The target is an FeS cluster biogenesis domain-containing protein from Halomonadaceae: MKDVIDIDSNAADFIKQQGGVVTVRLSPRHGCCGGLANLAVAETRRPDDVHDYQHHTQDGISIYIAPELAAQGLRIGVEGWWKLRHLYVDGVAIQ

The starting design is a helical minibinder of 87 residues: NHLFLGGSLKEFKEFMKMIDEILAEYRRRYDALERERERNAEGFEAHRRLERAIKELLRKYKRIIYEEIFMFFKEHPEFILVFLKNQ

The predicted pose of the binder on its target:
Amino acid sequence: MKDVIDIDSNAADFIKQQGGVVTVRLSPRHGCCGGLANLAVAETRRPDDVHDYQHHTQDGISIYIAPELAAQGLRIGVEGWWKLRHLYVDGVAIQ
Amino acid sequence: NHLFLGGSLKEFKEFMKMIDEILAEYRRRYDALERERERNAEGFEAHRRLERAIKELLRKYKRIIYEEIFMFFKEHPEFILVFLKNQ
């Protein structure tokens, strides 16, 4: 299977430090140019309703991802400083 | 290396507890702003204002943490390696 989502090495380190779980979900945000990354949020916690997500394991990280976002060429990055870091989702825009 | 650790371990533990409390407060404020941004995703102006507020929050707490780290390790340089190891 092609990667369900790419994870930057720095983001992977942060996810592991936070417990090894990441959820990638849709955000109610307007995207003007068809970019799924602008509609996606990554957070370092298990989803409240795990049955709404696909579950994958990649390099020791437990990934819960909304089916709409899986295998779309998306990437999880991290921004911020030290323990004030937060994940973001980026990737190739899908028309 | 008791003399190397010169100060009370109690002072270092209190410093670490203070840092943890600052981090927890940052996380609470960040989560609240992010939830507000999600609730206001339809409003361009509100979304932009909240994005700016989130950036300001990060800059504020980074400054607070740097200042606390600087002040503590100026008085207690012997704990620097212990602190770095606690990551």

The site on the target has two main parts. A loop from G80 to R85 carries the large hydrophobic side chains of W81, W82 and L84 alongside K83, and leads into H86. A strand from R25 to H30, together with nearby R45, offers a more polar, positively charged surface.

All structures and binding effects here are computational predictions, with no experimental measurements behind them. Each round edits the best design so far, called the template, and is compared with it.

## Round 1: Y61W+K62I

Both edits sit in the binder's second helix, enlarging an aromatic ring and removing a positive charge. The starting design has no reliable bound pose, so the old residues' contacts are unknown. The pair is disfavored by the calculation, and the pose remains uncertain.

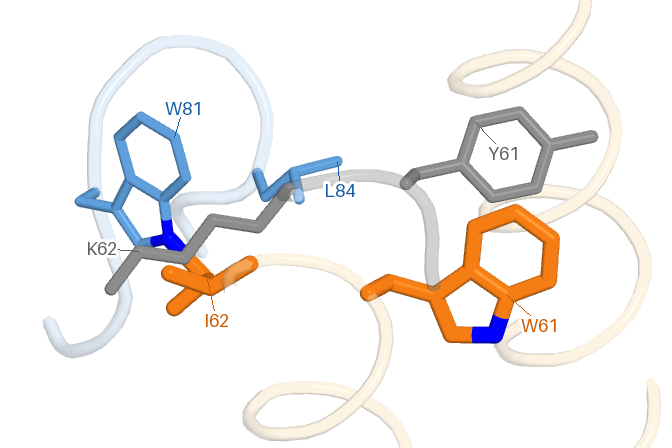
Y61W and K62I are shown near target W81 and L84, with old side chains in gray, new ones in orange and target residues in blue. Each close-up shows one of several predicted models, with close polar atoms joined by dashes; some don't hold up in repeat predictions, and the text doesn't count them.

## Round 2: Y30L+E38K

In the first helix, a tyrosine becomes leucine and a negative charge turns positive. This variant scores below the template. Neither design docks convincingly, so contacts cannot explain the difference.

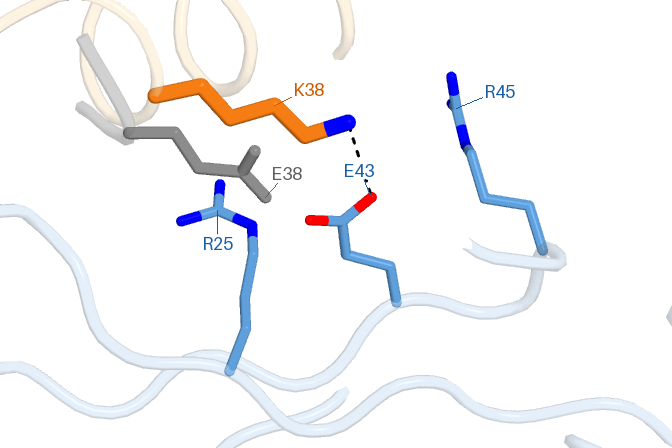
E38K appears with target R25, E43 and R45, with the old binder laid onto the new pose.

## Round 3: Y26F+Q87F

Phenylalanine replaces both a first-helix tyrosine and the glutamine at the binder's tail. The edits are predicted to diminish binding, and the added hydrophobic character brings no settled pose.

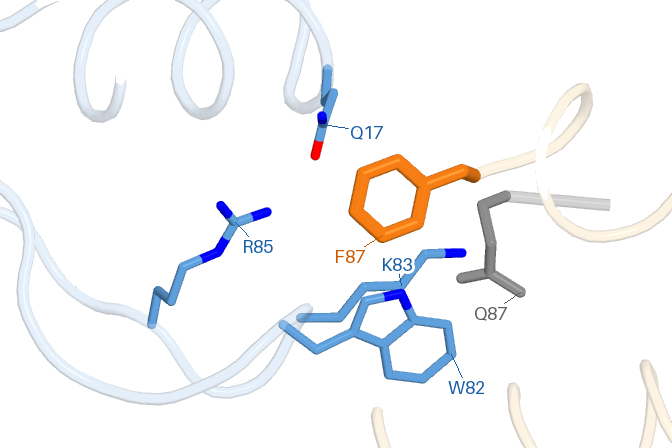
Q87F is shown with target Q17, W82, K83 and R85.

## Round 4: R27E+I65R

One edit reverses a charge in the first helix, and the other puts a charge in place of a hydrophobic side chain in the second. The combination is computed to be unfavorable, with no dependable interface to inspect.

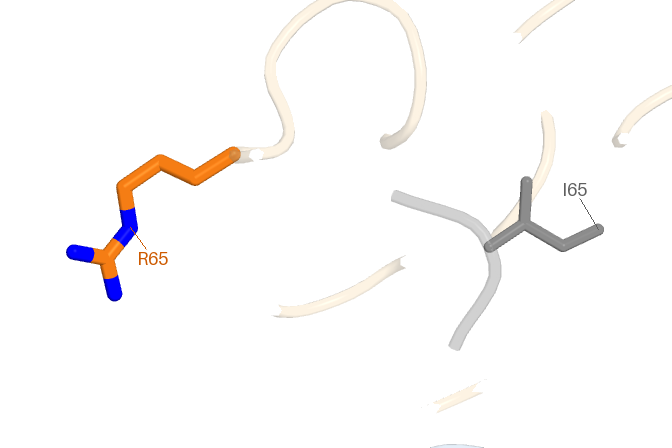
I65R is shown with the old binder laid onto the new pose and no target residue close enough to draw.

## Round 5: Y26S+H47R

Binder Y26 shrinks to serine, while H47 in the second helix becomes arginine. The variant is predicted to bind worse, and its placement on the target is still unresolved.

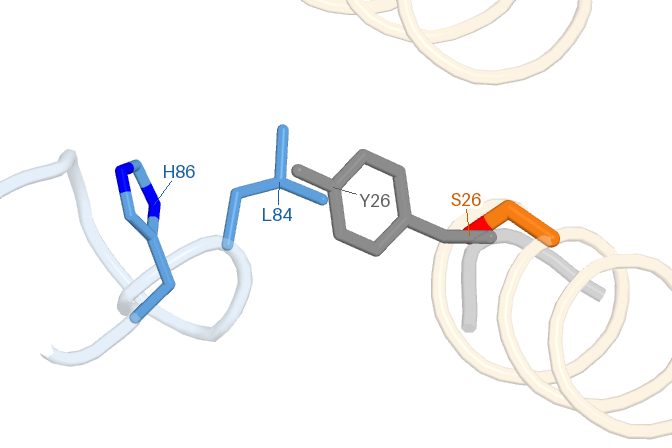
Y26S appears beside target L84 and H86.

## Round 6: Y30I+I65R

Arginine returns at binder position 65, now paired with isoleucine at 30. This pair scores below the starting design, which remains the template. Again there is no trustworthy pose to suggest why.

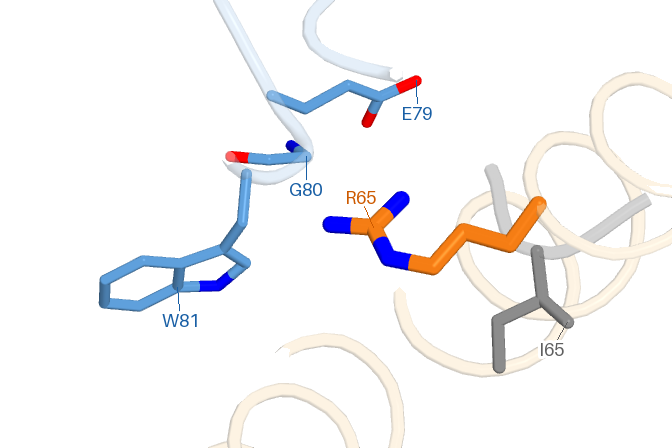
I65R is shown with target E79, G80 and W81, with the old binder laid onto the new pose.

## Round 7: E42G

Binder E42, in the loop between the first two helices, loses its side chain. The edit is favored by the calculation and enters the template.

The binder now has a defined pose, although G42 makes no consistent contact with the target. The effect is probably indirect: glycine can adopt backbone angles that other residues find costly, and may let the loop turn so that the helices meet the site.

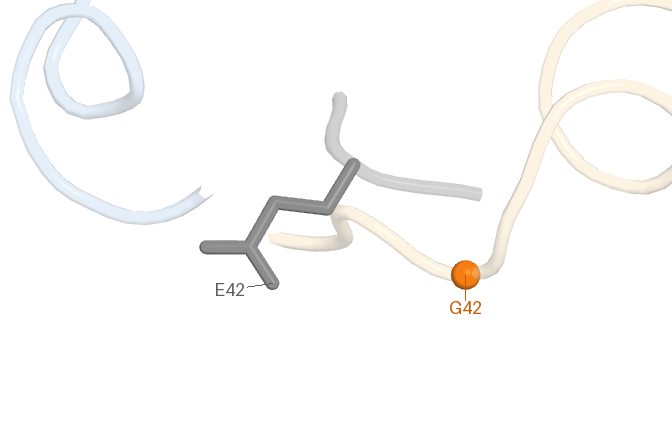
E42G is shown with the old binder laid onto the new pose and no target residue near enough to draw.

## Round 8: Y30S+L58V

Binder Y30 rests against target H86, and binder L58 against target L84. Shrinking both is predicted to diminish binding. The pose becomes uncertain again, perhaps because the shorter side chains no longer reach their partners.

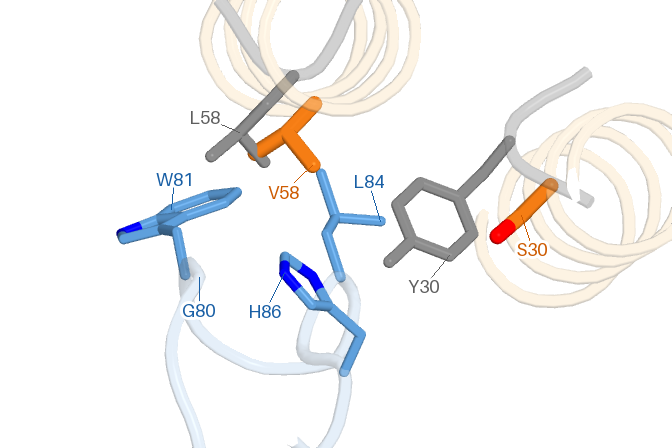
Y30S and L58V are shown with target G80, W81, L84 and H86.

## Round 9: L23V+Y66K

In the first helix, L23 touches target K83. In the second, Y66 lies against target W81 and hydrogen-bonds to it. The edited design is predicted to bind better and becomes the template.

V23 touches both K83 and L84 of the target, while K66 keeps contact with W81 without the hydrogen bond. Target K83 also gains packing from binder I19, a salt bridge from D20 and a hydrogen bond to its backbone from R27. The smaller valine may let the first helix settle closer, though the two edits' effects cannot be separated.

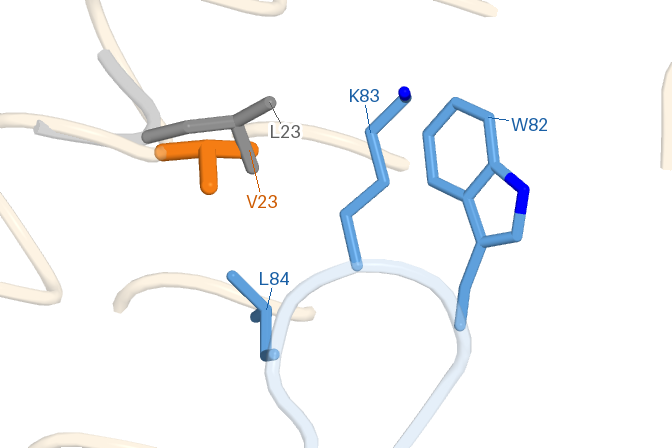
L23V appears with target W82, K83 and L84.

## Round 10: A41G+F83L

Binder loop residue A41 grazes target P28 and H30, while F83 in the third helix sits against target W82. The pair is disfavored by the calculation.

G41 only brushes target R29, L83 has no lasting contact, and binder Q87 loses a hydrogen bond to W82. Weaker coverage of that tryptophan is a plausible cause.

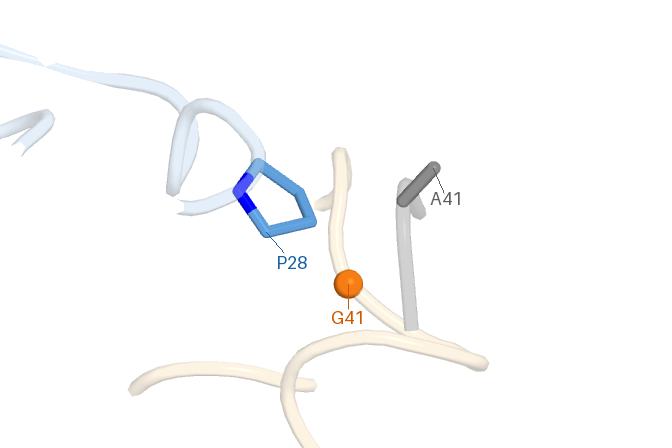
A41G is shown near target P28.

## Round 11: D20N

Binder D20, which forms a salt bridge with target K83, becomes its neutral counterpart. Predicted binding is essentially unchanged, and the template keeps D20. N20 makes only glancing contact with the lysine, suggesting that the bridge adds little, as is common for ion pairs competing with water.

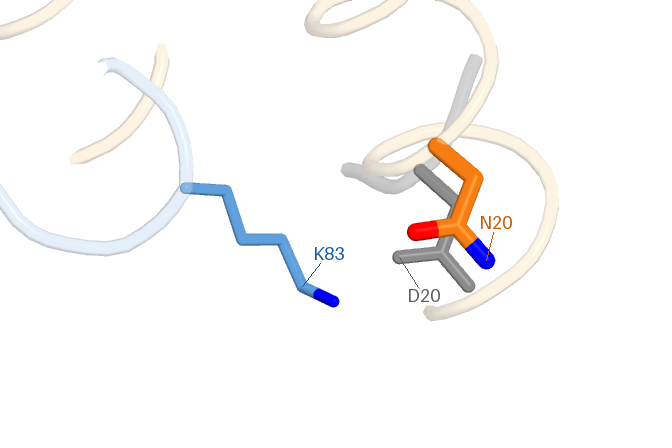
D20N appears beside target K83.

## Round 12: V23F+E38Y

Binder V23 nestles against target K83 and L84. Binder E38 forms a salt bridge with target R25 and touches P28, though it also lies near the target's like-charged E43. With aromatic rings at both positions, the design scores far below the template.

No reliable pose survives. Crowding at position 23 or the loss of the charge at 38 could be responsible.

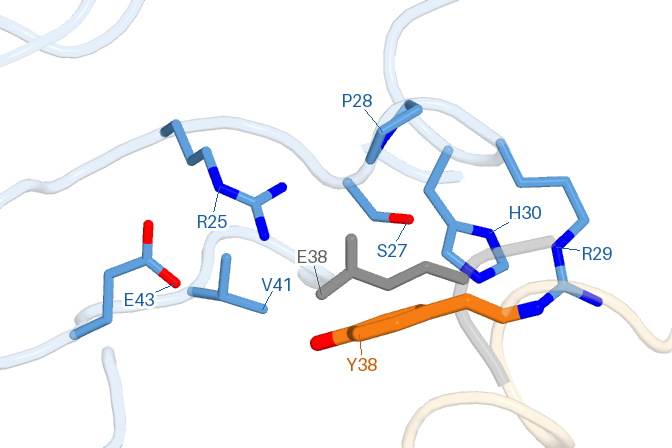
E38Y is shown among target R25, S27, P28, R29, H30, V41 and E43.

## Round 13: I65L

Binder I65 contacts the target's hydrophobic cluster of W81, W82 and L84. Its isomer leucine scores about level with the template, which keeps I65.

L65 reaches the same cluster, so either shape seems acceptable. The binder's D20 salt bridge and the contact between its V23 and target L84 disappear at no evident net cost.

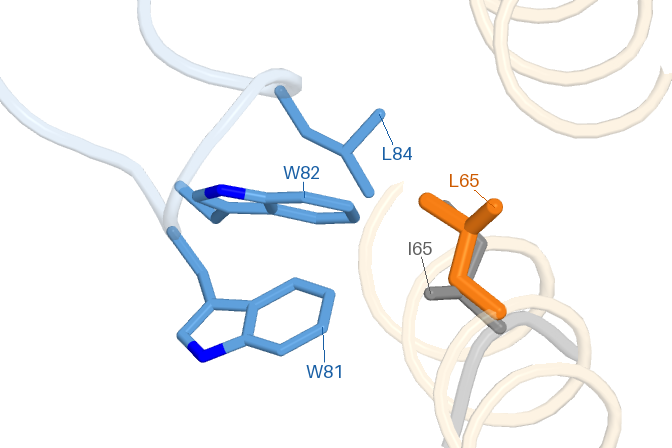
I65L is shown with target W81, W82 and L84.

## Round 14: Y30D+I65T

Smaller, more polar residues replace binder Y30, which lies on target H86, and I65, which faces the hydrophobic cluster. The result is computed to be strongly unfavorable, and the binder can no longer be placed reliably. Both edits remove packing surface, which probably explains the loss.

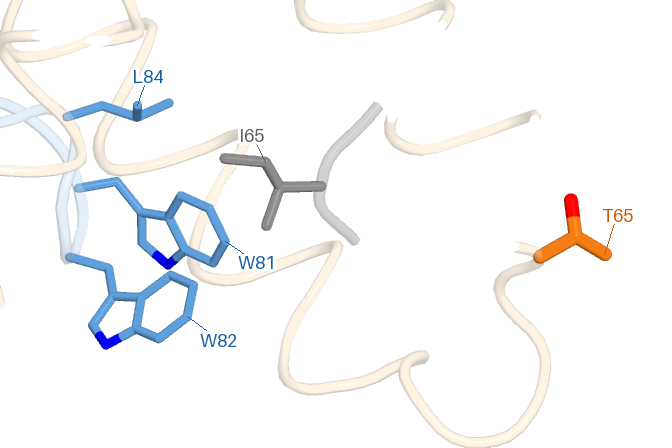
I65T appears with target W81, W82 and L84, with the variant laid onto the earlier design's pose.

## Round 15: R37V+I65T

Threonine again replaces I65 at the cluster, this time alongside an edit to binder R37, which has no stable target contact. The variant is predicted to bind far worse and lacks a clear pose.

Suspicion falls on I65T, shared with the previous round, since a hydroxyl is costly to bury among nonpolar groups. Neither round tests it alone, however.

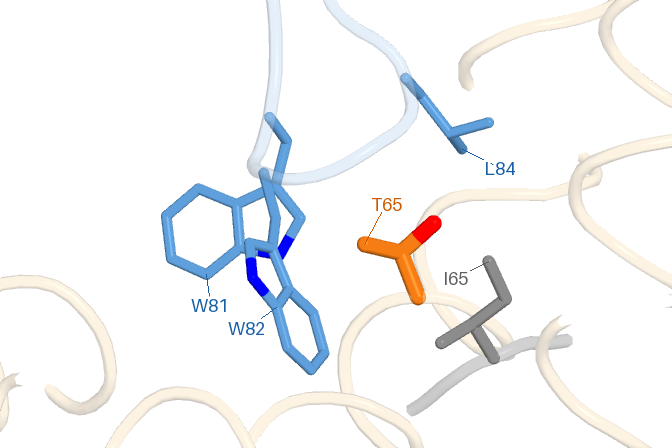
I65T is shown against target W81, W82 and L84.

## Round 16: K62G+F83A

Binder K62 leans on target W81, and binder F83 on target W82. Cutting both back is heavily disfavored by the calculation, leaving the pose unresolved. The tryptophans presumably lose cover, and glycine may also destabilize the second helix.

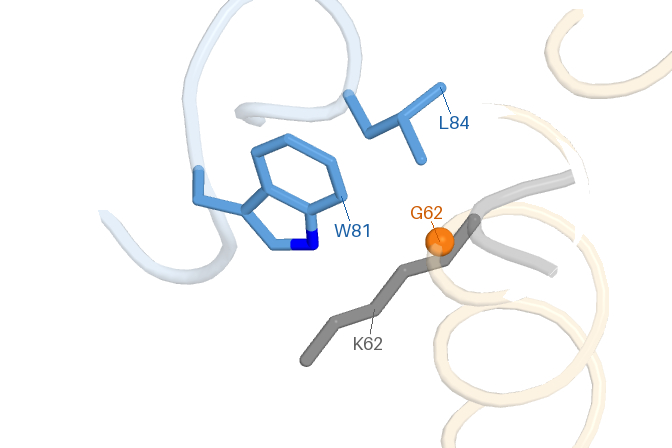
K62G appears with target W81 and L84.

## Round 17: L58Y+K62R

Two second-helix residues grow: L58, which touches target L84, and K62, which touches target W81. Together the edits are predicted to boost binding greatly, and both join the template.

Y58 keeps the L84 contact, extends to target G80 and hydrogen-bonds to the backbone of W81, while R62 stays against that tryptophan. Elsewhere, binder M16 meets target W82, binder D31 forms a salt bridge with target R45, and binder E38 hydrogen-bonds to target S27. Binder V23 loses touch with L84.

Tyrosine may suit this spot because its ring supplies packing while its hydroxyl can satisfy the loop's backbone. The arginine could contribute too, so the gain belongs to the pair.

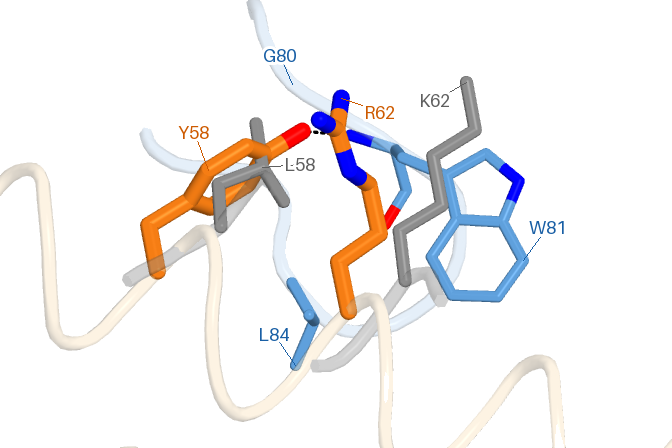
L58Y and K62R are shown with target G80, W81 and L84.

## Round 18: E34R+H47E

Binder E34 forms a salt bridge with target R29, and binder H47 rests on target H30. The edited design scores below the template and is set aside.

E47 takes over the bridge to R29, while R34 pairs with target E43 but comes close to target R25. That repulsion, or the lost histidine packing, may outweigh the new ion pairs.

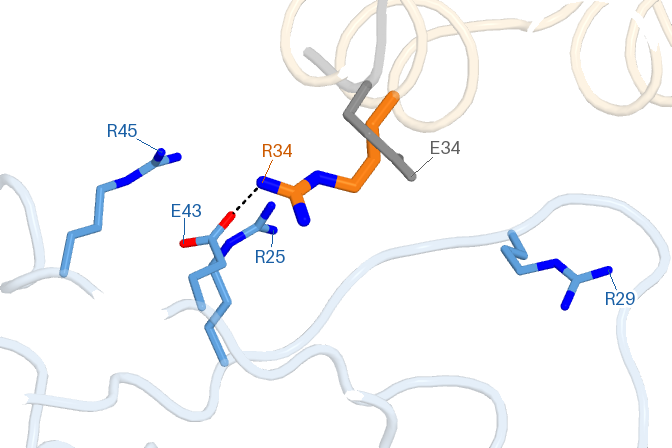
E34R appears with target R25, R29, E43 and R45.

## What the predictions favor

The best design is the one from round 17, carrying L23V+E42G+L58Y+K62R+Y66K: NHLFLGGSLKEFKEFMKMIDEIVAEYRRRYDALERERERNAGGFEAHRRLERAIKELYRKYRRIIKEEIFMFFKEHPEFILVFLKNQ

It has a confidently modelled interface and is predicted to bind far better than the start.

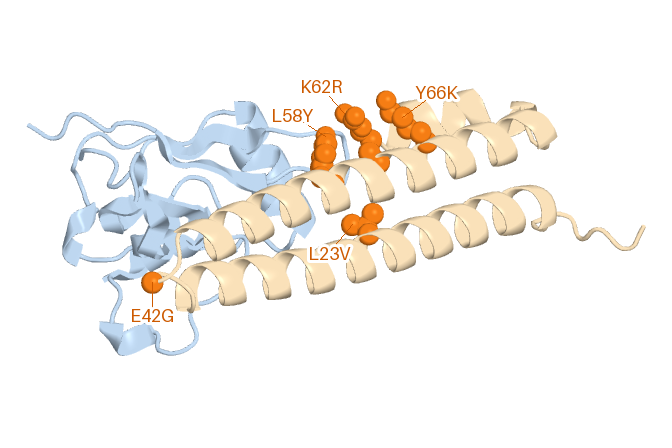
The whole final complex is shown with the target in pale blue, the binder in pale orange and side chains that differ from the start as orange spheres.

Above all, the predictions favor covering the target's W81, W82 and L84 with substantial side chains. The binder's second helix does much of this, with a tyrosine at 58 that also bonds to the target backbone, isoleucine or leucine at 65, another isoleucine at 69, and the long side chains of R62 and K66. Binder M16, I19 and F83 add packing around target W82.

Along the first helix, the favored design has a compact valine at 23 beside target K83, tyrosines at 26 and 30 against target H86, and an arginine at 27 that hydrogen-bonds to the target loop's backbone. Further along, the binder's acidic D31, E34 and E38 pair with target R45, R29 and R25 respectively, whereas the charge at binder position 20 appears dispensable. Glycine is preferred to glutamate at binder position 42, even without a steady contact of its own.

The changes to avoid are inferred from paired edits, so they are less certain individually. The calculations disfavor designs that put polar or charged residues at binder position 65, trim the packing side chains at 30, 58, 62 or 83, add bulky rings at 23 and 38, or turn 34 or 38 positive beside the target's arginines.